User: A phenylalanine juts from a loop of my target, a CheW-like domain-containing protein from Treponema. How does this minibinder meet it?

Target: MAEEDKKLEAQLERLYNGNDTSYLIFSIHSQRYALKSSLIQEIIYDSKIHFIPFTPDYIEGVLNCRGIPYTVINVLKMEKQEDSEIKEKVFLLFNRSDDHFCIHISNIEVFYEPEQDDIFKDKVKYKLKYIPFFDADIIEKNICKDLGKHE

Starting binder: MKKDEKFDEEFFKIYFKYNSKIFKSLYERLKKRGKLKTDEEFKKAYRDAFKEYEDEFDDAYDEYEEDRR

Predicted starting complex, target first:
Amino acid sequence: MAEEDKKLEAQLERLYNGNDTSYLIFSIHSQRYALKSSLIQEIIYDSKIHFIPFTPDYIEGVLNCRGIPYTVINVLKMEKQEDSEIKEKVFLLFNRSDDHFCIHISNIEVFYEPEQDDIFKDKVKYKLKYIPFFDADIIEKNICKDLGKHE
Amino acid sequence: MKKDEKFDEEFFKIYFKYNSKIFKSLYERLKKRGKLKTDEEFKKAYRDAFKEYEDEFDDAYDEYEEDRR
């Protein structure tokens, strides 16, 4: 068992304990994002993704989390990037009252507790770099807007 | 036999329950683009896809029915 798997299991346990003052730093390919820990429902590894008919390519399918279907979104394909394959099987499920969806991500870096001065409206400062927040509400809005476009 | 047909319809309801905005937007897109002729065609496609993984969602369906008692 890889040391990285044991570290990820420990981070998952901390997530379920609800640390409101921490942010998850994660990446999709080379782009890093920050997400407040309270907005994370669960992080799932190596899950089977089930087919959903008639979807655009950025909807990879549906993931089963304890009987609840989460729509799986590939953000890179939504952004129409040519290199949109994500080889890691890591899925970030959002804790939200609207549609239940998740994103396919590359890597989880750290749970970080910033000082108040390092928190901005749309980003957090981490190791002298600004890391933008990931906003699931904006993603859902963009998905629904894209699905509504005439082609 | 009838239970299997009812379960297919209930998965459709469960997916919509948790993904109503995305599902509604997708449905409207398909109707506007002329890819669906009827609601039954849409439902059949989802039923056929669901048959490949319906066992994984049996527990969610059972819990859904119990909550509505």

Advisor: All structures and binding effects here are model predictions, not experimental findings. That residue, target Phe54, sits against binder Leu30, Leu36, Phe42 and Ala45. The binder's third helix follows the target's His50 to Phe54 loop and reaches its Pro69, while the second helix meets the target helix carrying Leu147. This design is the first baseline, the best so far against which edits are judged.

User: Round one changes binder Leu26 to Ala, Leu30 to Tyr and Phe57 to Ala.

Advisor: Leu26 touches target Thr55 and Leu147, Leu30 touches target Phe54, and Phe57 covers target Asn64, Gly67 and Pro69. The result is a predicted loss, with no reliable pose. Trimming two hydrophobic side chains while enlarging another probably spoils the fit.

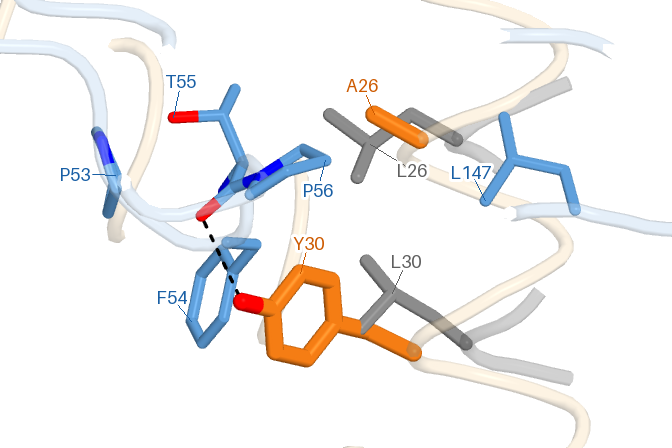
Leu26 to Ala and Leu30 to Tyr near target Phe54, Thr55 and Leu147, with old side chains gray, new ones orange and target residues blue. In every panel, a dashed line is a polar contact in that particular model; the text follows the consensus of the predictions, so the two can differ.

User: What about Tyr18 to Phe, Tyr53 to Asp and Phe57 to Ile?

Advisor: Tyr18, in a binder loop, lies against target Ile68, Pro69 and His100. Tyr53, on Phe57's helix, touches target His50 and hydrogen-bonds to the target's Phe51 backbone. The variant is predicted to bind more weakly. In a shifted pose, Phe18 keeps its partners, but Asp53 turns to target Asn64 and Ile57 reaches only target Gly67. The lost aromatic surface may be the cost.

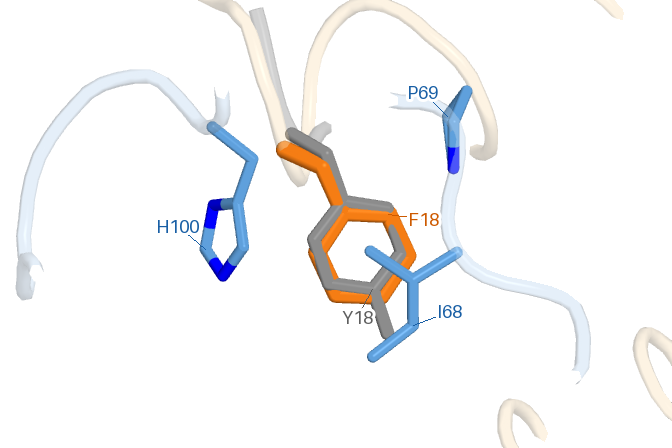
Tyr18 to Phe beside target Ile68, Pro69 and His100.

User: Next come Tyr18 to Phe, Ser20 to Pro and Ser25 to Gly.

Advisor: Both serines are in the second helix: Ser20's backbone bonds to target Asp99, and Ser25 touches target Cys144 and Leu147. This is a predicted gain and becomes the baseline. The new residues hardly touch the target, but the binder shifts, bringing its Ile22 to target Ile143, Arg29 into a salt bridge with target Asp146, and Phe57 to target His50. Reseating may explain the gain, though no single edit can be credited.

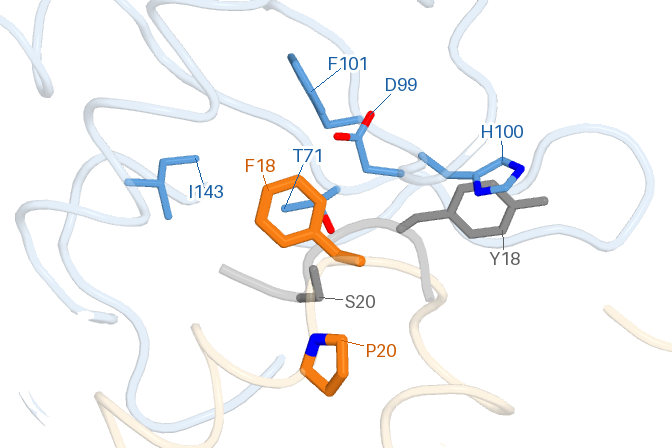
Tyr18 to Phe and Ser20 to Pro near target Asp99 and His100, with the old binder laid onto the new pose.

User: And Tyr46 to Ala alone?

Advisor: This third-helix tyrosine lies along target Ile52, Pro53 and Phe54, hydrogen-bonding to the Pro53 backbone. The predicted loss is large, and no dependable pose emerges. A methyl group presumably replaces neither the ring's packing nor the hydroxyl's bond.

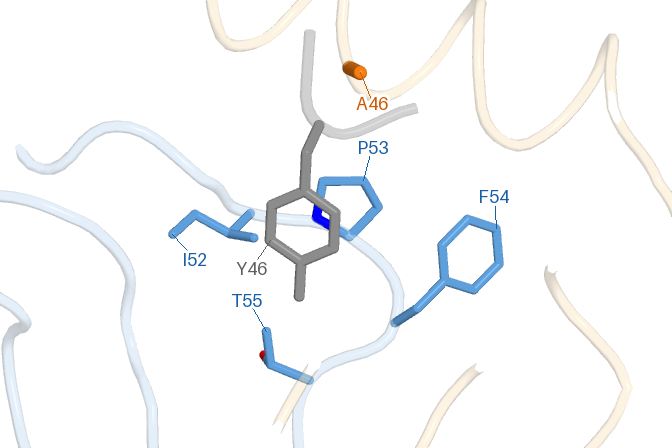
Tyr46 to Ala beside target Ile52, Pro53 and Phe54.

User: Suppose we combine Phe16 to Asn, Ala49 to Phe and Glu56 to Asp.

Advisor: First-helix Phe16 grazes target Ile52 and Pro69. On the third helix, Ala49 touches target Phe51, and Glu56 bonds to target His50 and Asn64. The set is predicted to be tolerated, about level with the baseline, and is not kept. Asn16 loses contact, Phe49 spreads over target His50 to Pro53, and Asp56 nestles against target His50 and Asn64. The pose shifts and binder Arg29 loses its salt bridge, so gains and losses may cancel.

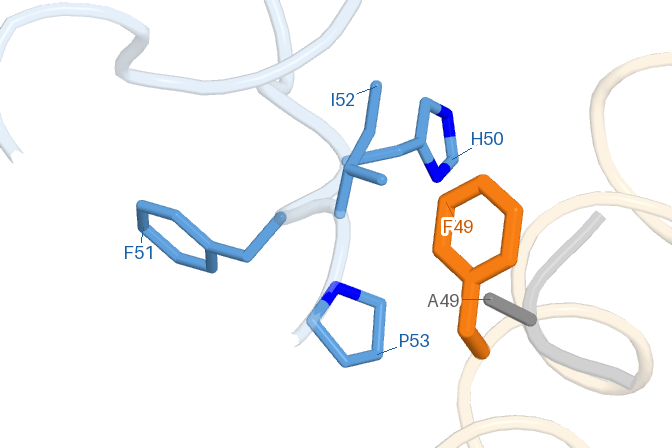
Ala49 to Phe against target His50, Phe51, Ile52 and Pro53.

User: What does Ala49 to Phe do by itself?

Advisor: Replacing that small contact with target Phe51 is predicted to be damaging. The ring covers the same loop, but the binder moves, and its Ile22, Leu26 and Arg29 lose contacts. Bulk here seems to displace the second helix, a cost the previous round's companion edits apparently offset.

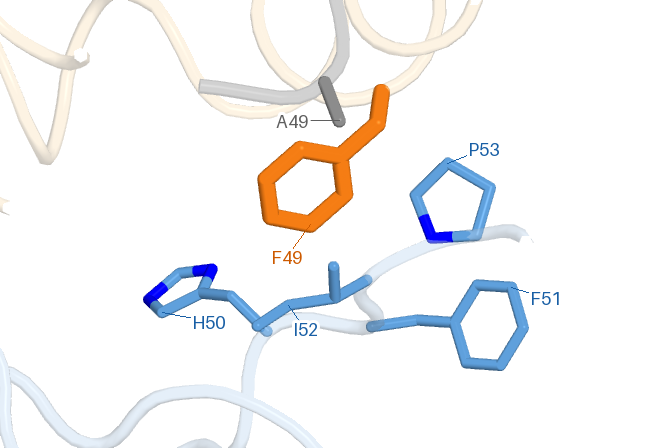
Ala49 to Phe alone, beside target His50 through Pro53.

User: Now Ile22 to Tyr, Leu26 to Ile and Phe57 to Gln.

Advisor: Ile22 meets target Ile143 and Leu147, and Leu26 meets target Phe54, Thr55 and Leu147. Phe57 now spans target His50, Leu63, Asn64 and Gly67 through Pro69. The variant is predicted to bind far worse and cannot be placed with confidence. Reshaping the second helix's hydrophobic face or making position 57 polar could each be responsible.

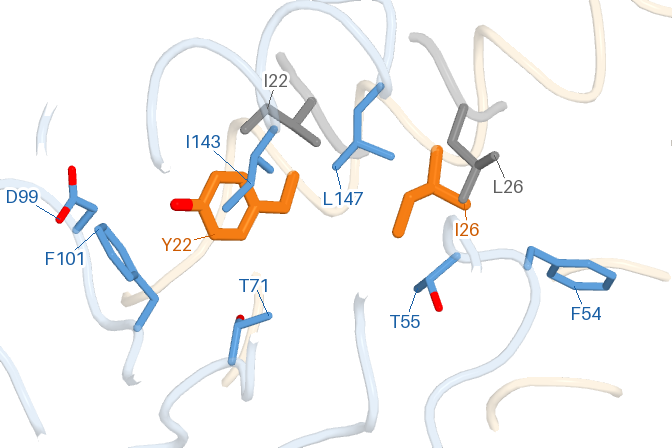
Ile22 to Tyr and Leu26 to Ile near target Phe54, Ile143 and Leu147.

User: How do Tyr53 to Asp and Phe57 to Ile fare as a pair?

Advisor: Both rings touch target His50, and Tyr53 also reaches target Val62 and the Phe51 backbone. The pair scores below the baseline in the predictions. The binder shifts, Asp53 bonds to target Asn64, and Ile57 has no lasting partner. A small polar contact seems a poor substitute for the rings.

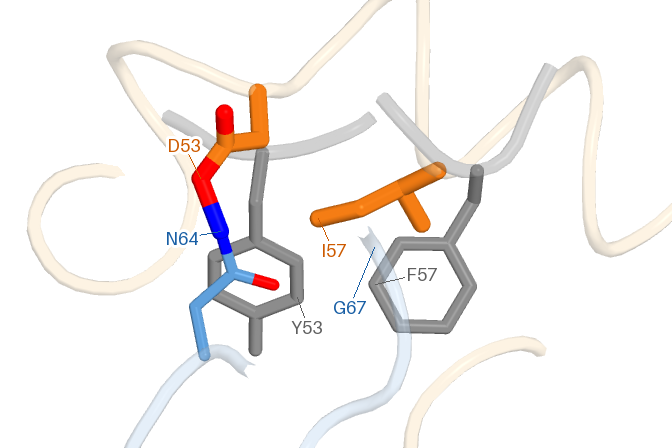
Phe57 to Ile and Tyr53 to Asp near target Asn64 and Gly67, with the old binder laid onto the new pose.

User: Take Asn19 to Tyr, Ile22 to Leu and Ala60 to Glu.

Advisor: Loop residue Asn19 has no stable partner, Ile22 rests on target Ile143 and Leu147, and third-helix Ala60 touches target Arg66. A large predicted loss follows, without a trustworthy pose. Glutamate near arginine sounds attractive, but the larger side chains may not fit.

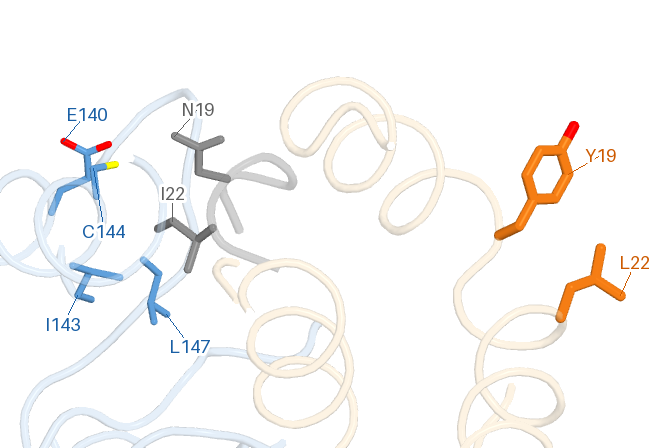
Ile22 to Leu and Asn19 to Tyr near target Glu140, Ile143 and Leu147, with the variant laid onto the earlier pose.

User: And Phe57 to Ile with nothing else?

Advisor: The ring covers the patch from target His50 to Pro69. Without it, the binder is predicted to bind much more weakly and has no convincing pose. A branched side chain probably cannot cover what a flat ring does. The loss is milder with Asp53 present, perhaps because that allows another seating.

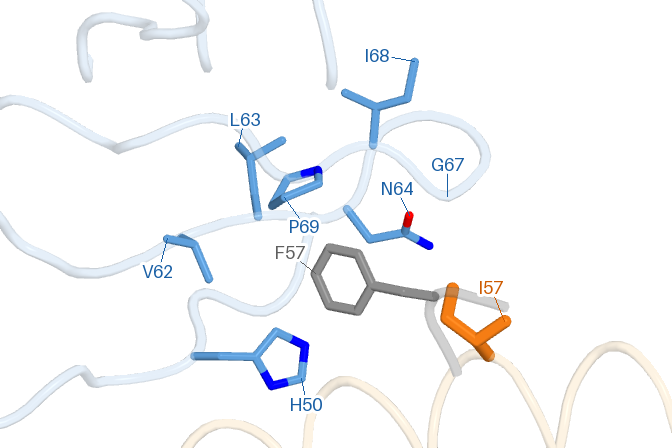
Phe57 to Ile among target His50, Asn64, Gly67 and Pro69.

User: What of Lys17 to Gln with Ile22 to Leu?

Advisor: Lys17, in a binder loop, brushes target Ile68 and His100, while Ile22 meets target Ile143 and Leu147. The prediction is weaker binding. Gln17 loses contact, and Leu22 turns toward target Ile59, Thr71 and Asp99. Leaving the target helix may be costly, suggesting that shape matters even between isomers.

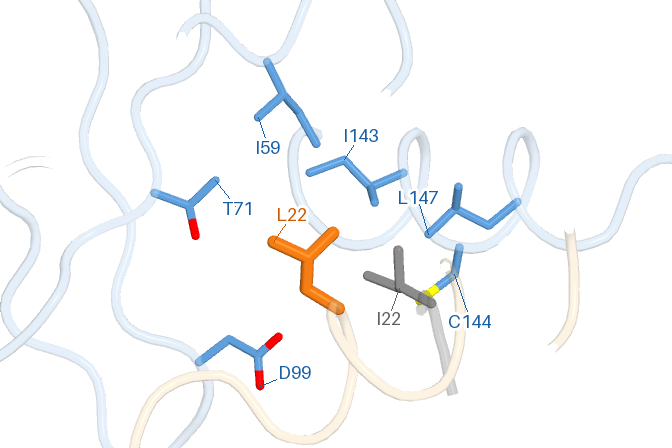
Ile22 to Leu among target Ile59, Thr71, Ile143 and Leu147.

User: Consider Lys17 to Arg and Phe42 to Leu.

Advisor: Lys17 has only those light contacts, and third-helix Phe42 leans on target Phe54. Predicted binding is essentially unchanged, so the baseline stays. Arg17 lies against target His100, their backbones hydrogen-bonded, and Leu42 still meets target Phe54. Position 42 may need only a hydrophobic side chain.

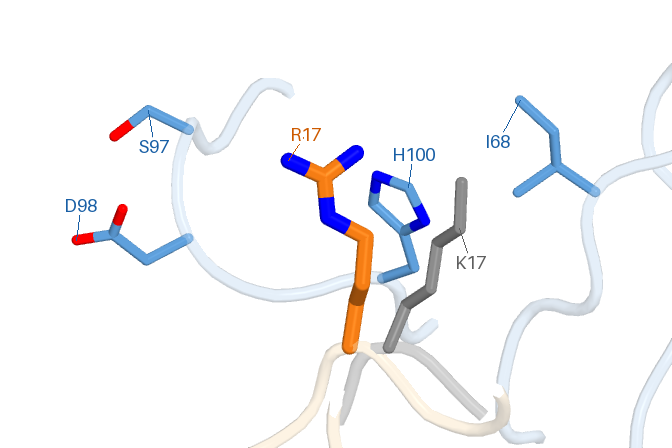
Lys17 to Arg near target Ile68 and His100.

User: Then Phe11 to Trp and Lys32 to Arg?

Advisor: Neither first-helix Phe11 nor second-helix Lys32 touches the target consistently. The pair is predicted to bind more tightly and is carried forward. Trp11 stays off the interface, Arg32 hydrogen-bonds to the target's Leu147 backbone, and binder Leu26 gains target Pro56. Arginine's reach toward that carbonyl plausibly helps, although the edits are not separated.

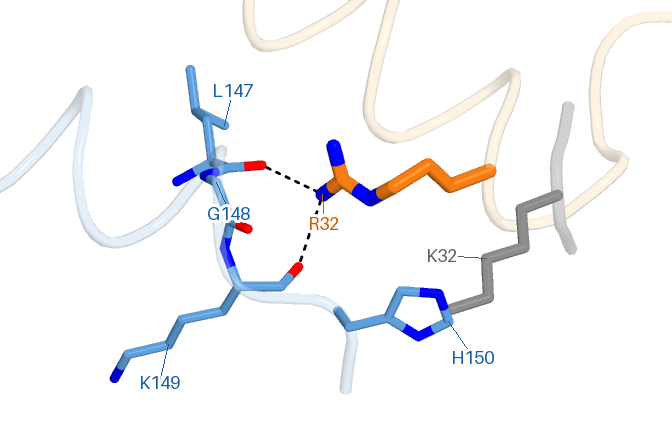
Lys32 to Arg near target Leu147 and His150.

User: This round has Arg29 to Met, Tyr46 to Val and Phe57 to His.

Advisor: Arg29 pairs with target Asp146 and touches target Leu147, Tyr46 holds target Ile52 and Pro53, and Phe57 covers its usual patch. The combination is predicted to be very damaging. In a shifted pose, Met29 meets target Pro56, Val46 only skims target Pro53, and His57 loses contact. Giving up the salt bridge and both large hydrophobic rings probably adds up.

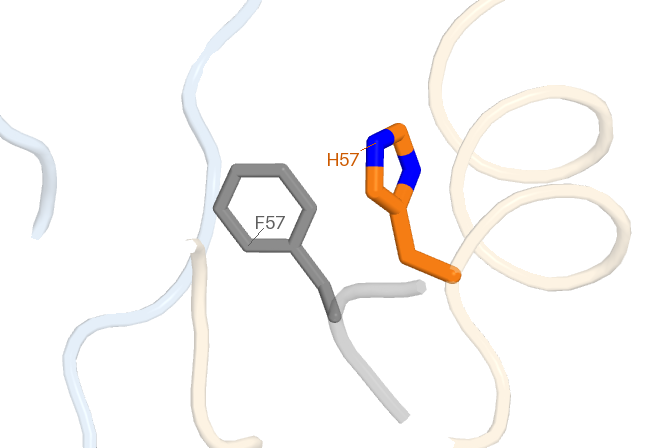
Phe57 to His, with the old binder laid onto the new pose and no target residue close enough to draw.

User: What happens with Asp67 to Arg?

Advisor: Asp67, near the end of the third helix, has no regular target partner. The edit is predicted to be advantageous and joins the baseline. Arg67 has no partner either, though binder Ile22 gains target Glu140. The contacts do not really explain this gain.

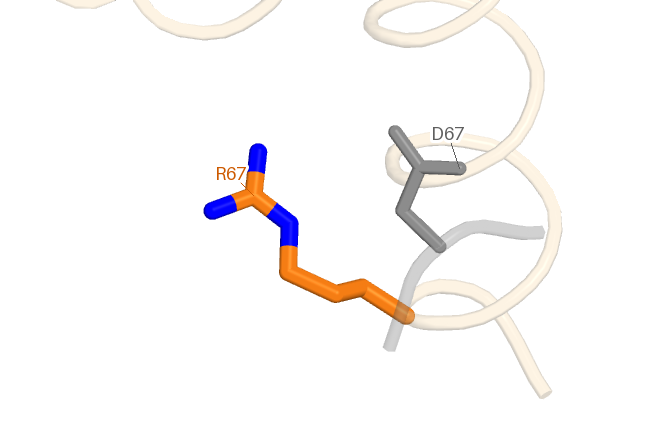
Asp67 to Arg, with the old binder laid onto the new pose and no target residue close enough to draw.

User: How about Tyr53 to Asp with Glu63 to Gln?

Advisor: Tyr53 holds target His50, Val62 and the Phe51 backbone, while third-helix Glu63 is off the interface. The model places this far below the baseline. Asp53 scarcely reaches target His50, Gln63 stays free, and the shifted binder loses Lys17's bonds to target His100. Removing the tyrosine is the likelier cause.

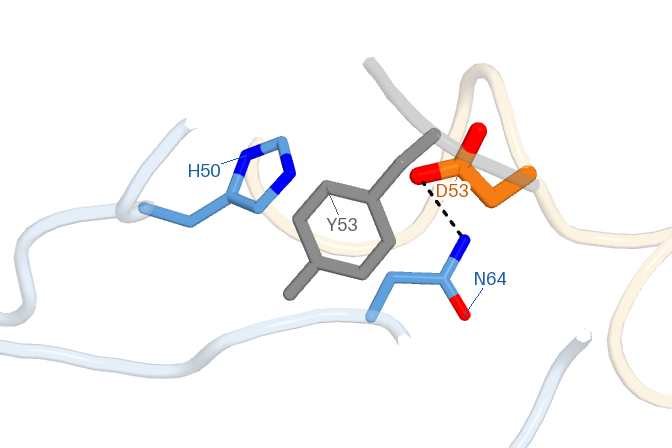
Tyr53 to Asp near target His50 and Asn64, with the old binder laid onto the new pose.

User: And Lys21 to Arg with Glu63 to Gln?

Advisor: Like Glu63, second-helix Lys21 has no firm contact in this baseline. The variant is predicted to bind worse. Gln63 remains free, Arg21 grazes target Glu140 and Cys144, and binder Lys17 loses its bonds to target His100, which may account for the drop.

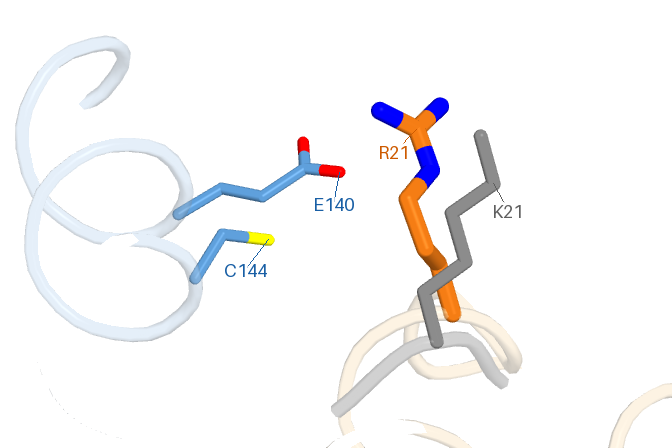
Lys21 to Arg near target Glu140 and Cys144.

User: Try Lys13 to Glu and Arg68 to Leu.

Advisor: These lie in the first and third helices, neither holding the target. Together they give a predicted loss. The replacements make no contacts either, yet the pose shifts and binder Phe16 and Lys17 lose theirs. Reduced positive charge might matter, but the cause is unclear.

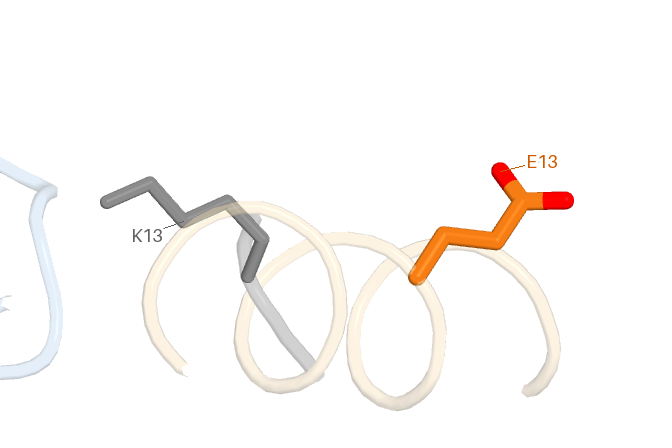
Lys13 to Glu, with the old binder laid onto the new pose and no target residue close enough to draw.

User: What about Lys21 to Arg with Lys44 to Arg?

Advisor: Neither Lys21 nor third-helix Lys44 engages the target steadily. Binding is predicted to be weaker. Arg44 stays free, and Arg21 forms a salt bridge with target Glu140 and touches target Cys144. However, binder Lys17 and Asn19 lose backbone bonds to target His100 and Asp99, and Ile22 leaves target Glu140. The bridge may cost more than it supplies.

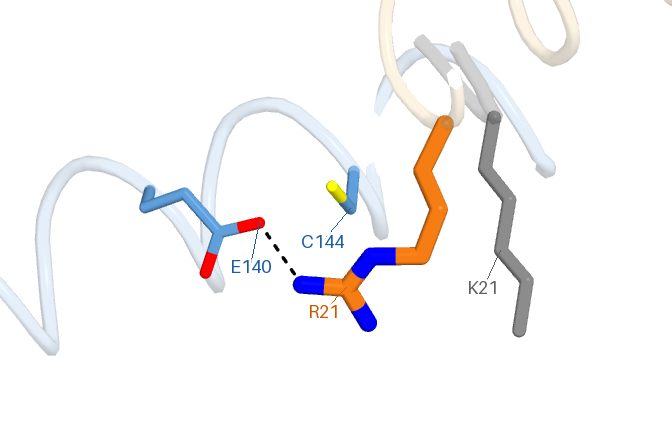
Lys21 to Arg beside target Glu140 and Cys144.

User: Which design comes out best, and what does this target want?

Advisor: The best carries Phe11 to Trp, Tyr18 to Phe, Ser20 to Pro, Ser25 to Gly, Lys32 to Arg and Asp67 to Arg. It is predicted to bind far better than the start, with a confidently modelled interface.

Final binder: MKKDEKFDEEWFKIYFKFNPKIFKGLYERLKRRGKLKTDEEFKKAYRDAFKEYEDEFDDAYDEYEERRR

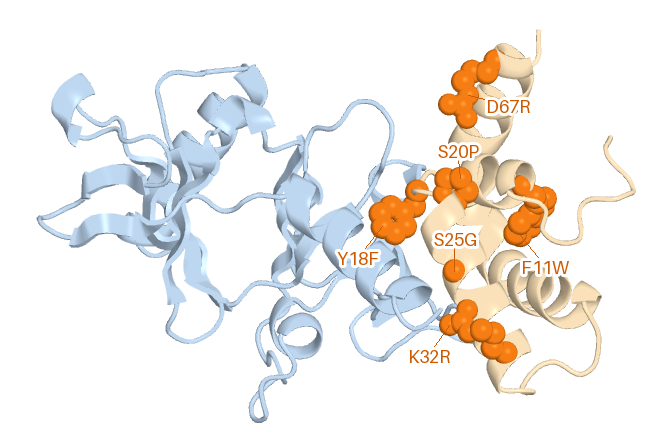
The whole final complex, with the target pale blue, the binder pale orange and side chains that differ from the start as orange spheres.

The predictions favor aromatic rings along the binder's third helix: Tyr46 and Tyr53 to cover the target's His50 to Pro53 loop and bond to its backbone, and Phe57 over target Asn64 and Pro69. Between them, position 49 is best left small. Target Phe54 suits hydrophobic neighbors at binder positions 30, 36, 42 and 45.

Against the target helix, they favor binder Ile22 and Leu26 for packing, Arg29 for target Asp146, and Arg32 for the target's Leu147 backbone. In the binder loop, Phe18 ends up against target Thr71, Phe101 and Glu140, while Lys17 and Asn19 make backbone bonds to target His100 and Asp99. The predictions argue against shrinking the third helix's Tyr46, Tyr53 or Phe57, reshaping Ile22, or adding contacts that displace existing ones.